# Side-chain replacements in a minibinder against a Pseudonocardia enzyme

The target is a catechol 2,3-dioxygenase-like lactoylglutathione lyase family enzyme from Pseudonocardia.

Target sequence: MAFPGLQHIAITVTDLERSTQWYSRLFGADPVLDEDEEGGQFHHTVYALDGGMLFGLHTHHGKESGDAADEHRTGLDHVGFAVGSHAELEQWAKKLDELGIANGGVKKAHYGSGVSFRDPDNIGLEFFTGPE

Starting binder sequence: QKTYSELSEEEALRLLQKLALEVFRELMRAAGRDPDNPNYIRVLMRGVRRKLPELRKLTEEEAREVLEERIRRGFGIQ

A model of the two together, with the target as the first chain:
Amino acid sequence: MAFPGLQHIAITVTDLERSTQWYSRLFGADPVLDEDEEGGQFHHTVYALDGGMLFGLHTHHGKESGDAADEHRTGLDHVGFAVGSHAELEQWAKKLDELGIANGGVKKAHYGSGVSFRDPDNIGLEFFTGPE
Amino acid sequence: QKTYSELSEEEALRLLQKLALEVFRELMRAAGRDPDNPNYIRVLMRGVRRKLPELRKLTEEEAREVLEERIRRGFGIQ
Repeated sequence: MAFPGLQHIAITVTDLERSTQWYSRLFGADPVLDEDEEGGQFHHTVYALDGGMLFGLHTHHGKESGDAADEHRTGLDHVGFAVGSHAELEQWAKKLDELGIANGGVKKAHYGSGVSFRDPDNIGLEFFTGPE
Repeated sequence: QKTYSELSEEEALRLLQKLALEVFRELMRAAGRDPDNPNYIRVLMRGVRRKLPELRKLTEEEAREVLEERIRRGFGIQ
């Protein structure tokens, strides 16, 4: 029996309204859910990404640490979004520029190519395509 | 003409979820996207439940328009 695929990711953010505006611009879509979860443990906005994966932004009603993300701290290093080709990767790099999102431009490595950038809490994000 | 307010909560939810799925599938097919993805359908159904008090005040025609707009925005369909 094959191990199941990734169904969703959730990230904790310091300012849900700010991050929801930012991710809505990045994704070109509104959240499909905006709600307090059962038991009042957190509030989230949730996006439906291509292929059915869900991407959640969470706040924990002030219990979050408030620190920016730092990939040198043990935990999540970054999140990568699949892009189908190098040409598409270049289009997404241009889109980041149009959105005013600082990025490192297209970088090549033996395992593929990517464009790296940061969300409002410094969480590492990447568009990625395998080697051609 | 008639709204879903005259129905029980359960029947209104059932009919509005059916309408939402119909609209969703039409839009997804037109956009060349997967109309049967279970994660999409799950969040769609939950969204209708969350908005039931608002949606049940509408006629079927009004509800269809609202759902189309929300589905386009939520799933990034131009």

Every structure and binding outcome here comes from computation rather than experiment.

## 1. R46→L

Carrying R46→L, the binder is predicted to attach to the target less firmly. R46, in the binder's second helix, rests against target L33 and E35 and forms a salt bridge with E35. Leucine keeps only the L33 contact, suggesting that hydrophobic packing alone cannot make up for the charge pair. The starting design remains the current lead.

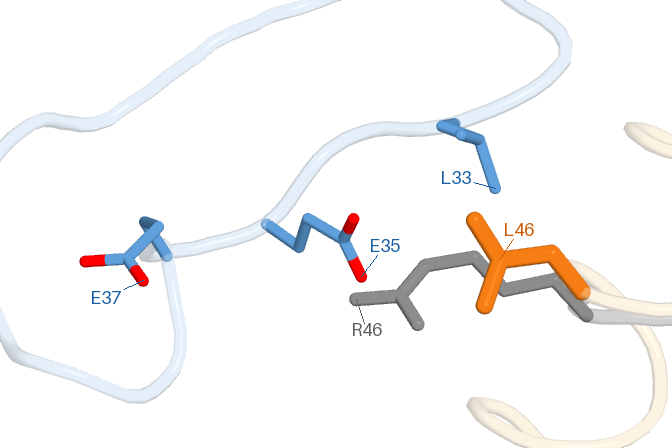
R46→L beside target L33, E35 and E37, with the old side chain gray, the new one orange and target residues blue. Each close-up shows one of several predicted models, with close polar atoms joined by dashes; the text follows the consensus of the predictions, so the two can differ.

## 2. R73→Y and F75→W

Together, R73→Y and F75→W are expected to strongly disfavor complex formation. In the lead's third helix, R73 holds target D30 through a salt bridge and a backbone hydrogen bond, while F75 lies against target V32 and A48. The mutant cannot be placed reliably on the target and is dropped. Lost charge, added bulk or both could be responsible.

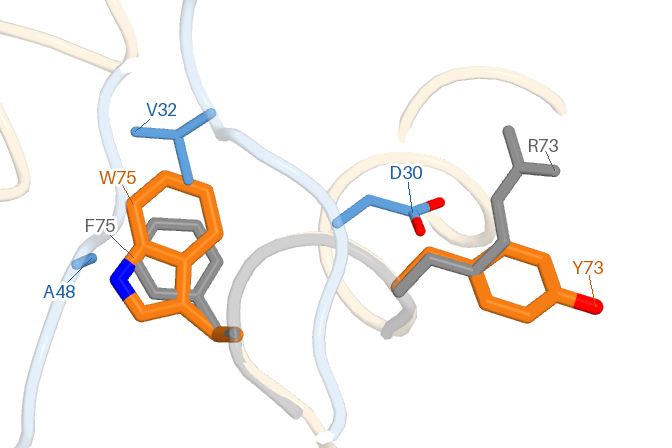
R73→Y and F75→W with target D30, V32 and A48.

## 3. G76→R

Swap in G76→R and predicted binding becomes stronger. The binder's loop glycine only grazes target G28 and A29. Arginine settles against both, hydrogen-bonds to the backbone of target A48 and forms a salt bridge with target D50. These additions apparently outweigh a lost hydrogen bond between binder N37 and the target's G51 backbone. This mutant becomes the current lead.

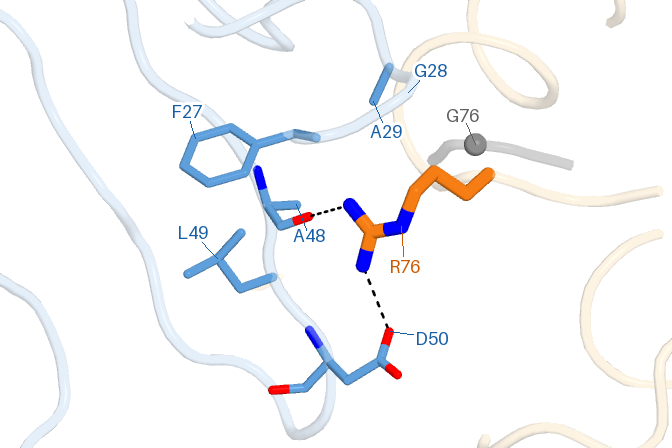
G76→R with target G28, A29, A48 and D50.

## 4. N39→T and R76→M

With N39→T and R76→M, the binder is modelled to hold the target less firmly. In the second helix, threonine preserves N39's hydrogen bond to target Q7, but trades packing against target Q7 and G52, and a bond to the G52 backbone, for contact with target L54. Methionine meets target A29 and L49 but offers neither of arginine's polar links. Either replacement could account for the decline, and neither is kept.

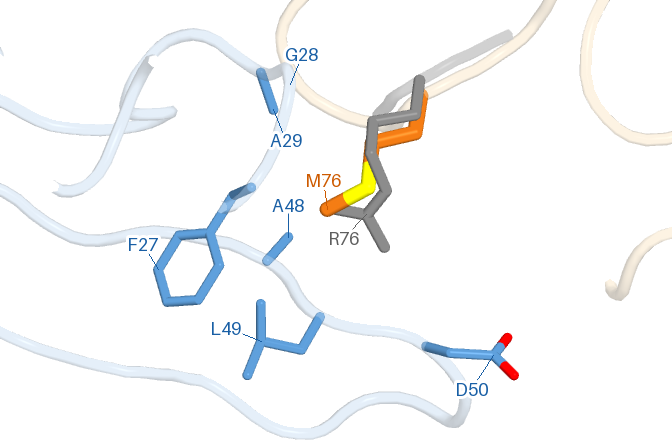
R76→M with target A29, A48, L49 and D50.

## 5. N37→Y and R46→H

The pairing of N37→Y and R46→H is predicted to disfavor complex formation. Tyrosine in the binder's loop makes fuller contact with target G51 and G52, but binder Y40 loses its hydrogen bond to the G51 backbone. Histidine still touches target L33 and E35, with a hydrogen bond replacing the salt bridge. The polar losses may outweigh the extra packing, and the lead stands.

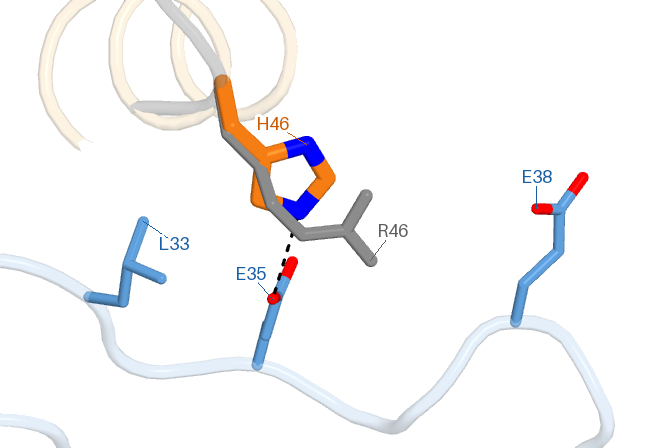
R46→H near target L33, E35 and E38.

## 6. V43→R and R73→E

Introduce V43→R and R73→E, and the computed result is a far weaker binder, with no dependable binding arrangement. In the lead, second-helix V43 sits against hydrophobic target V32, L33 and L54, where a long, charged side chain is probably unwelcome. Glutamate at binder position 73 could also repel target D30. Both replacements are discarded.

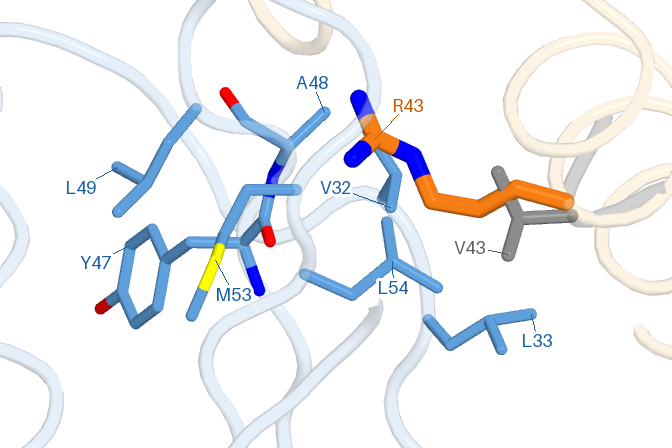
V43→R laid onto the lead's pose, near target V32, L33 and L54.

## 7. P35→S and R50→S

Carrying P35→S and R50→S, the binder is expected to attach more firmly. Neither proline nor serine at binder loop position 35 makes lasting contact with the target. Second-helix R50 forms a salt bridge with target E35 in the starting design, but in the current lead it merely rests against E35, as serine also does. The contacts do not explain the gain. Both replacements enter the current lead, joining R76.

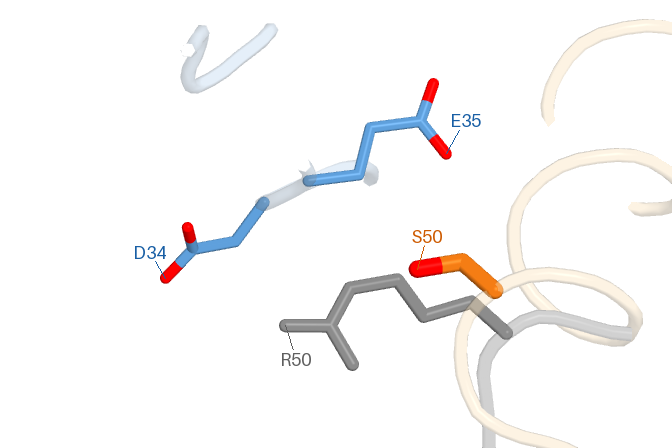
R50→S beside target D34 and E35.

## 8. R76→W

R76→W is predicted to work heavily against complex formation, and no trustworthy placement emerges. Tryptophan cannot reproduce arginine's salt bridge with target D50, and its rigid rings may fit poorly beside target G28 and A29. Shape probably matters along with charge, since the mutant carrying flexible, neutral methionine suffers less. The lead keeps R76.

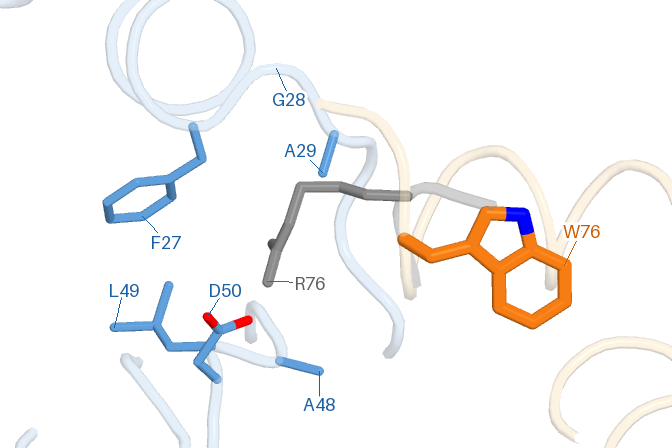
R76→W laid onto the lead's pose, near target G28, A29, A48 and D50.

## 9. Y40→A and R73→Y

Swap in Y40→A and R73→Y, and modelled binding ends up far weaker, with the binder's position uncertain. In the lead, second-helix Y40 lies against target A48 and G52 and hydrogen-bonds to the target backbone at L49 and G52. Alanine lacks both the ring and the hydroxyl for this job, while tyrosine at binder position 73 removes the charge facing target D30. Their effects cannot be separated, and neither goes forward.

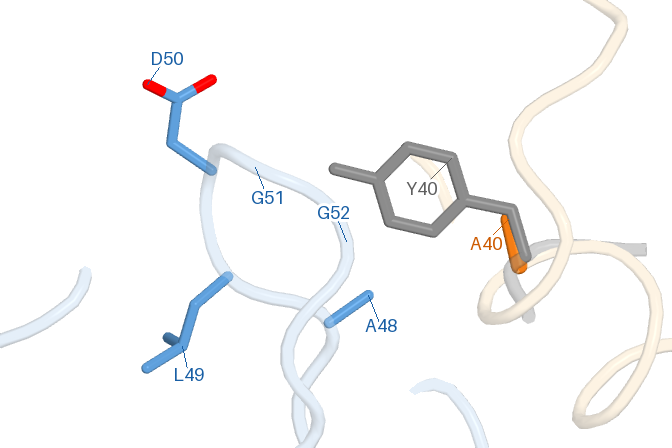
Y40→A with target A48, L49, G51 and G52.

## 10. F75→L and R76→K

Bearing F75→L and R76→K, the binder is predicted to grip less firmly. Leucine scarcely reaches target V32 and A48, which phenylalanine covers. Lysine stays against target G28 and A29 and bonds to the target's F27 backbone, but misses arginine's links to A48 and D50, so a positive charge does not guarantee the salt bridge. Binder N37 regains its bond to target G51, while binder Y40 loses its bond to target G52. The lead is unchanged.

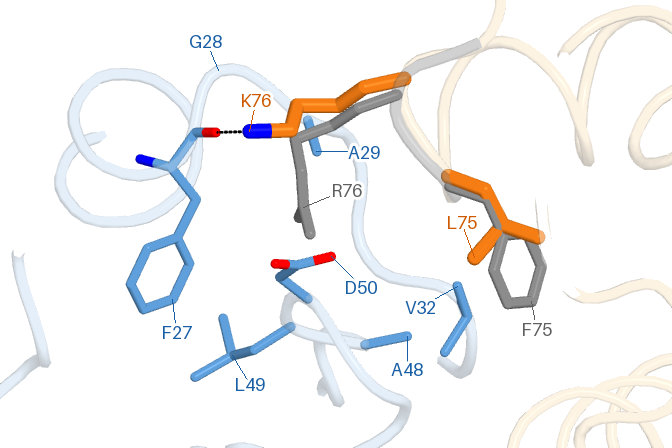
F75→L and R76→K with target F27, V32, A48 and D50.

## 11. N37→T

N37→T is expected to leave complex formation essentially unaffected. Asparagine only brushes target G51 and G52, and threonine brushes G52 alone. Exchanging small polar residues at this fringe seems to disturb little, and the lead retains N37.

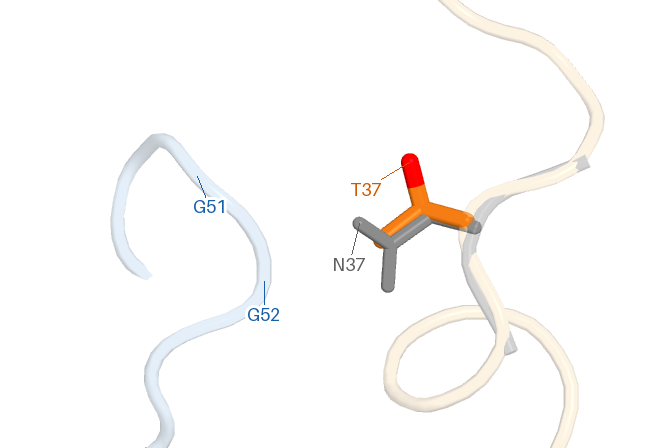
N37→T beside target G51 and G52.

## 12. R46→V and R76→L

Put in R46→V and R76→L, and the prediction is a weaker binder. Valine touches target L33 but not E35, and leucine makes only glancing contact with target G28. Losing the salt bridges to target E35 and D50 plausibly costs more than binder N37 recovers by bonding again to the target's G51 backbone. The mutant is set aside.

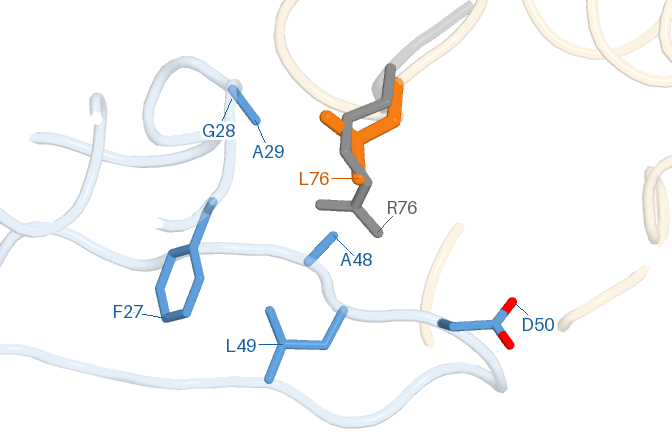
R76→L with target G28, A29, A48 and D50.

## 13. S50→G

Carrying S50→G, the binder is modelled to attach about as firmly as the current lead. Glycine gives up serine's contact with target E35, which suggests that this contact contributes little. S50 stays in the lead.

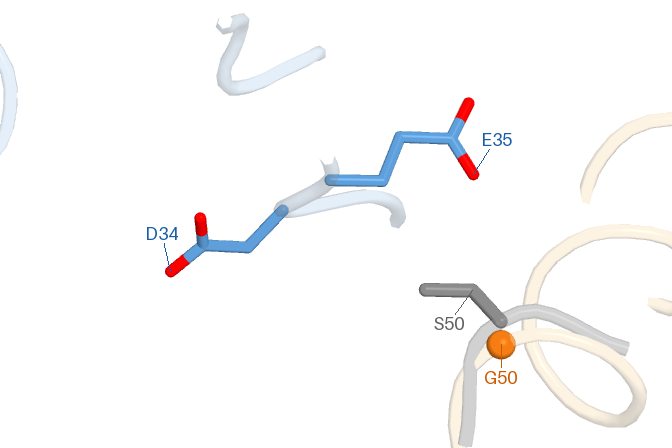
S50→G beside target D34 and E35.

## 14. R46→K

R46→K is predicted to make little difference to complex formation. Lysine preserves the packing against target L33 and E35 and forms salt bridges with target E35 and E37. Set beside the leucine mutant, this suggests that a long, positive side chain is what counts here, although the extra bridge brings no evident benefit. The lead retains R46.

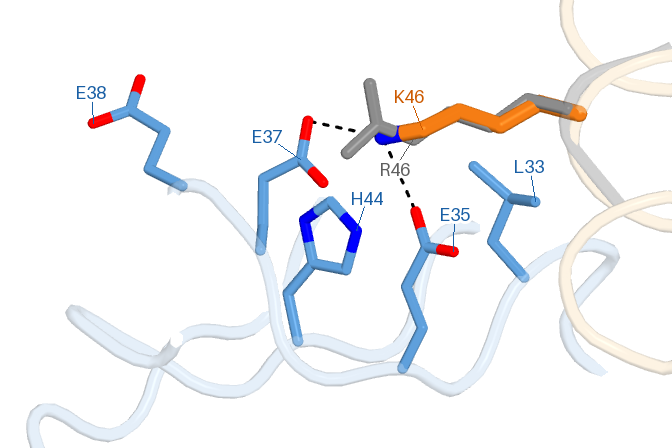
R46→K with target L33, E35 and E37.

## 15. N37→V

Swap in N37→V and computed binding ends up weaker. Valine makes no lasting target contact, and nearby binder N39 loses its packing and hydrogen bond with target Q7, along with its bond to the target's G52 backbone. Since similarly shaped threonine is tolerated, a small polar residue here may help position N39. The replacement is not kept.

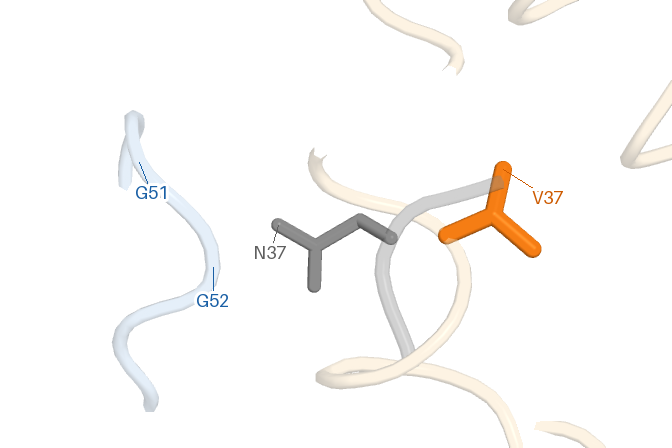
N37→V beside target G51 and G52.

## 16. V43→F and F75→L

With V43→F and F75→L, the binder is expected to attach far less firmly, and its placement is unresolved. Phenylalanine may crowd target V32, L33 and L54, while leucine may underfill the space by target V32 and A48, as in mutant 10. Neither is tested alone, and neither is adopted.

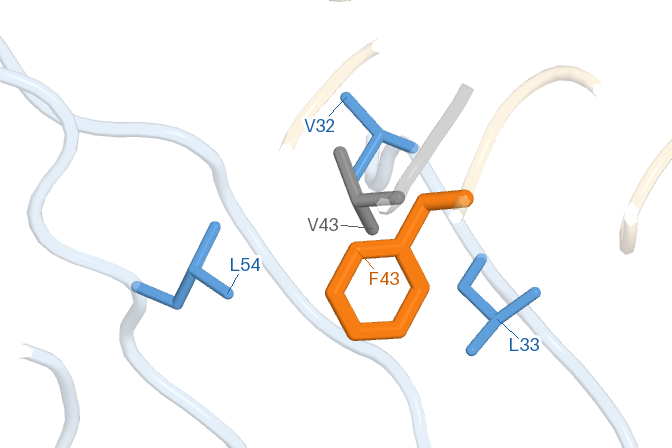
V43→F with target V32, L33 and L54.

## What this target wants from a binder

The best design is mutant 7, which carries P35→S, R50→S and G76→R and is predicted to bind far better than the starting design.

Final binder sequence: QKTYSELSEEEALRLLQKLALEVFRELMRAAGRDSDNPNYIRVLMRGVRSKLPELRKLTEEEAREVLEERIRRGFRIQ

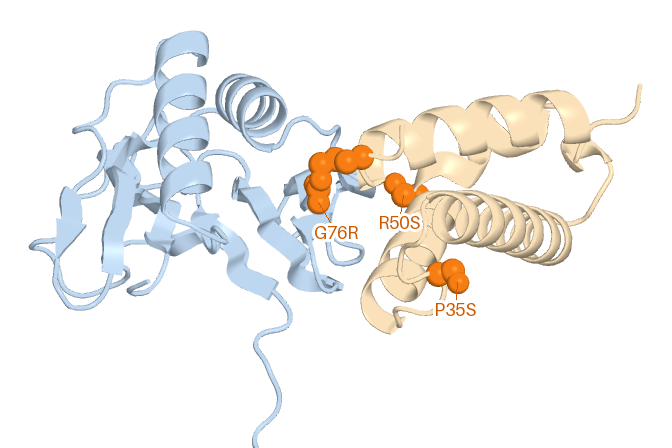
The final complex, with the target pale blue, the binder pale orange and side chains that differ from the start as orange spheres.

The predictions favor a closely fitted hydrophobic patch, with binder V43 and F75 covering target V32, L33, A48 and L54. Beside it, binder N39 supplies a small polar side chain for target Q7 and G52, and binder Y40 combines aromatic packing with hydrogen bonds to the target backbone.

They also favor positive side chains facing the target's acidic residues: arginine or lysine at binder position 46 for E35, arginine at 73 for D30, and arginine at 76 for D50. Single replacements support the choices at 46 and 76, whereas the evidence for 39, 40, 43, 73 and 75 comes from contacts and paired replacements. At the binder's margins, asparagine or threonine suits position 37, and serine or glycine suffices at 50.

The predictions discourage removing those three positive charges, resizing binder V43 or F75, stripping the ring from binder Y40, or placing valine at binder position 37.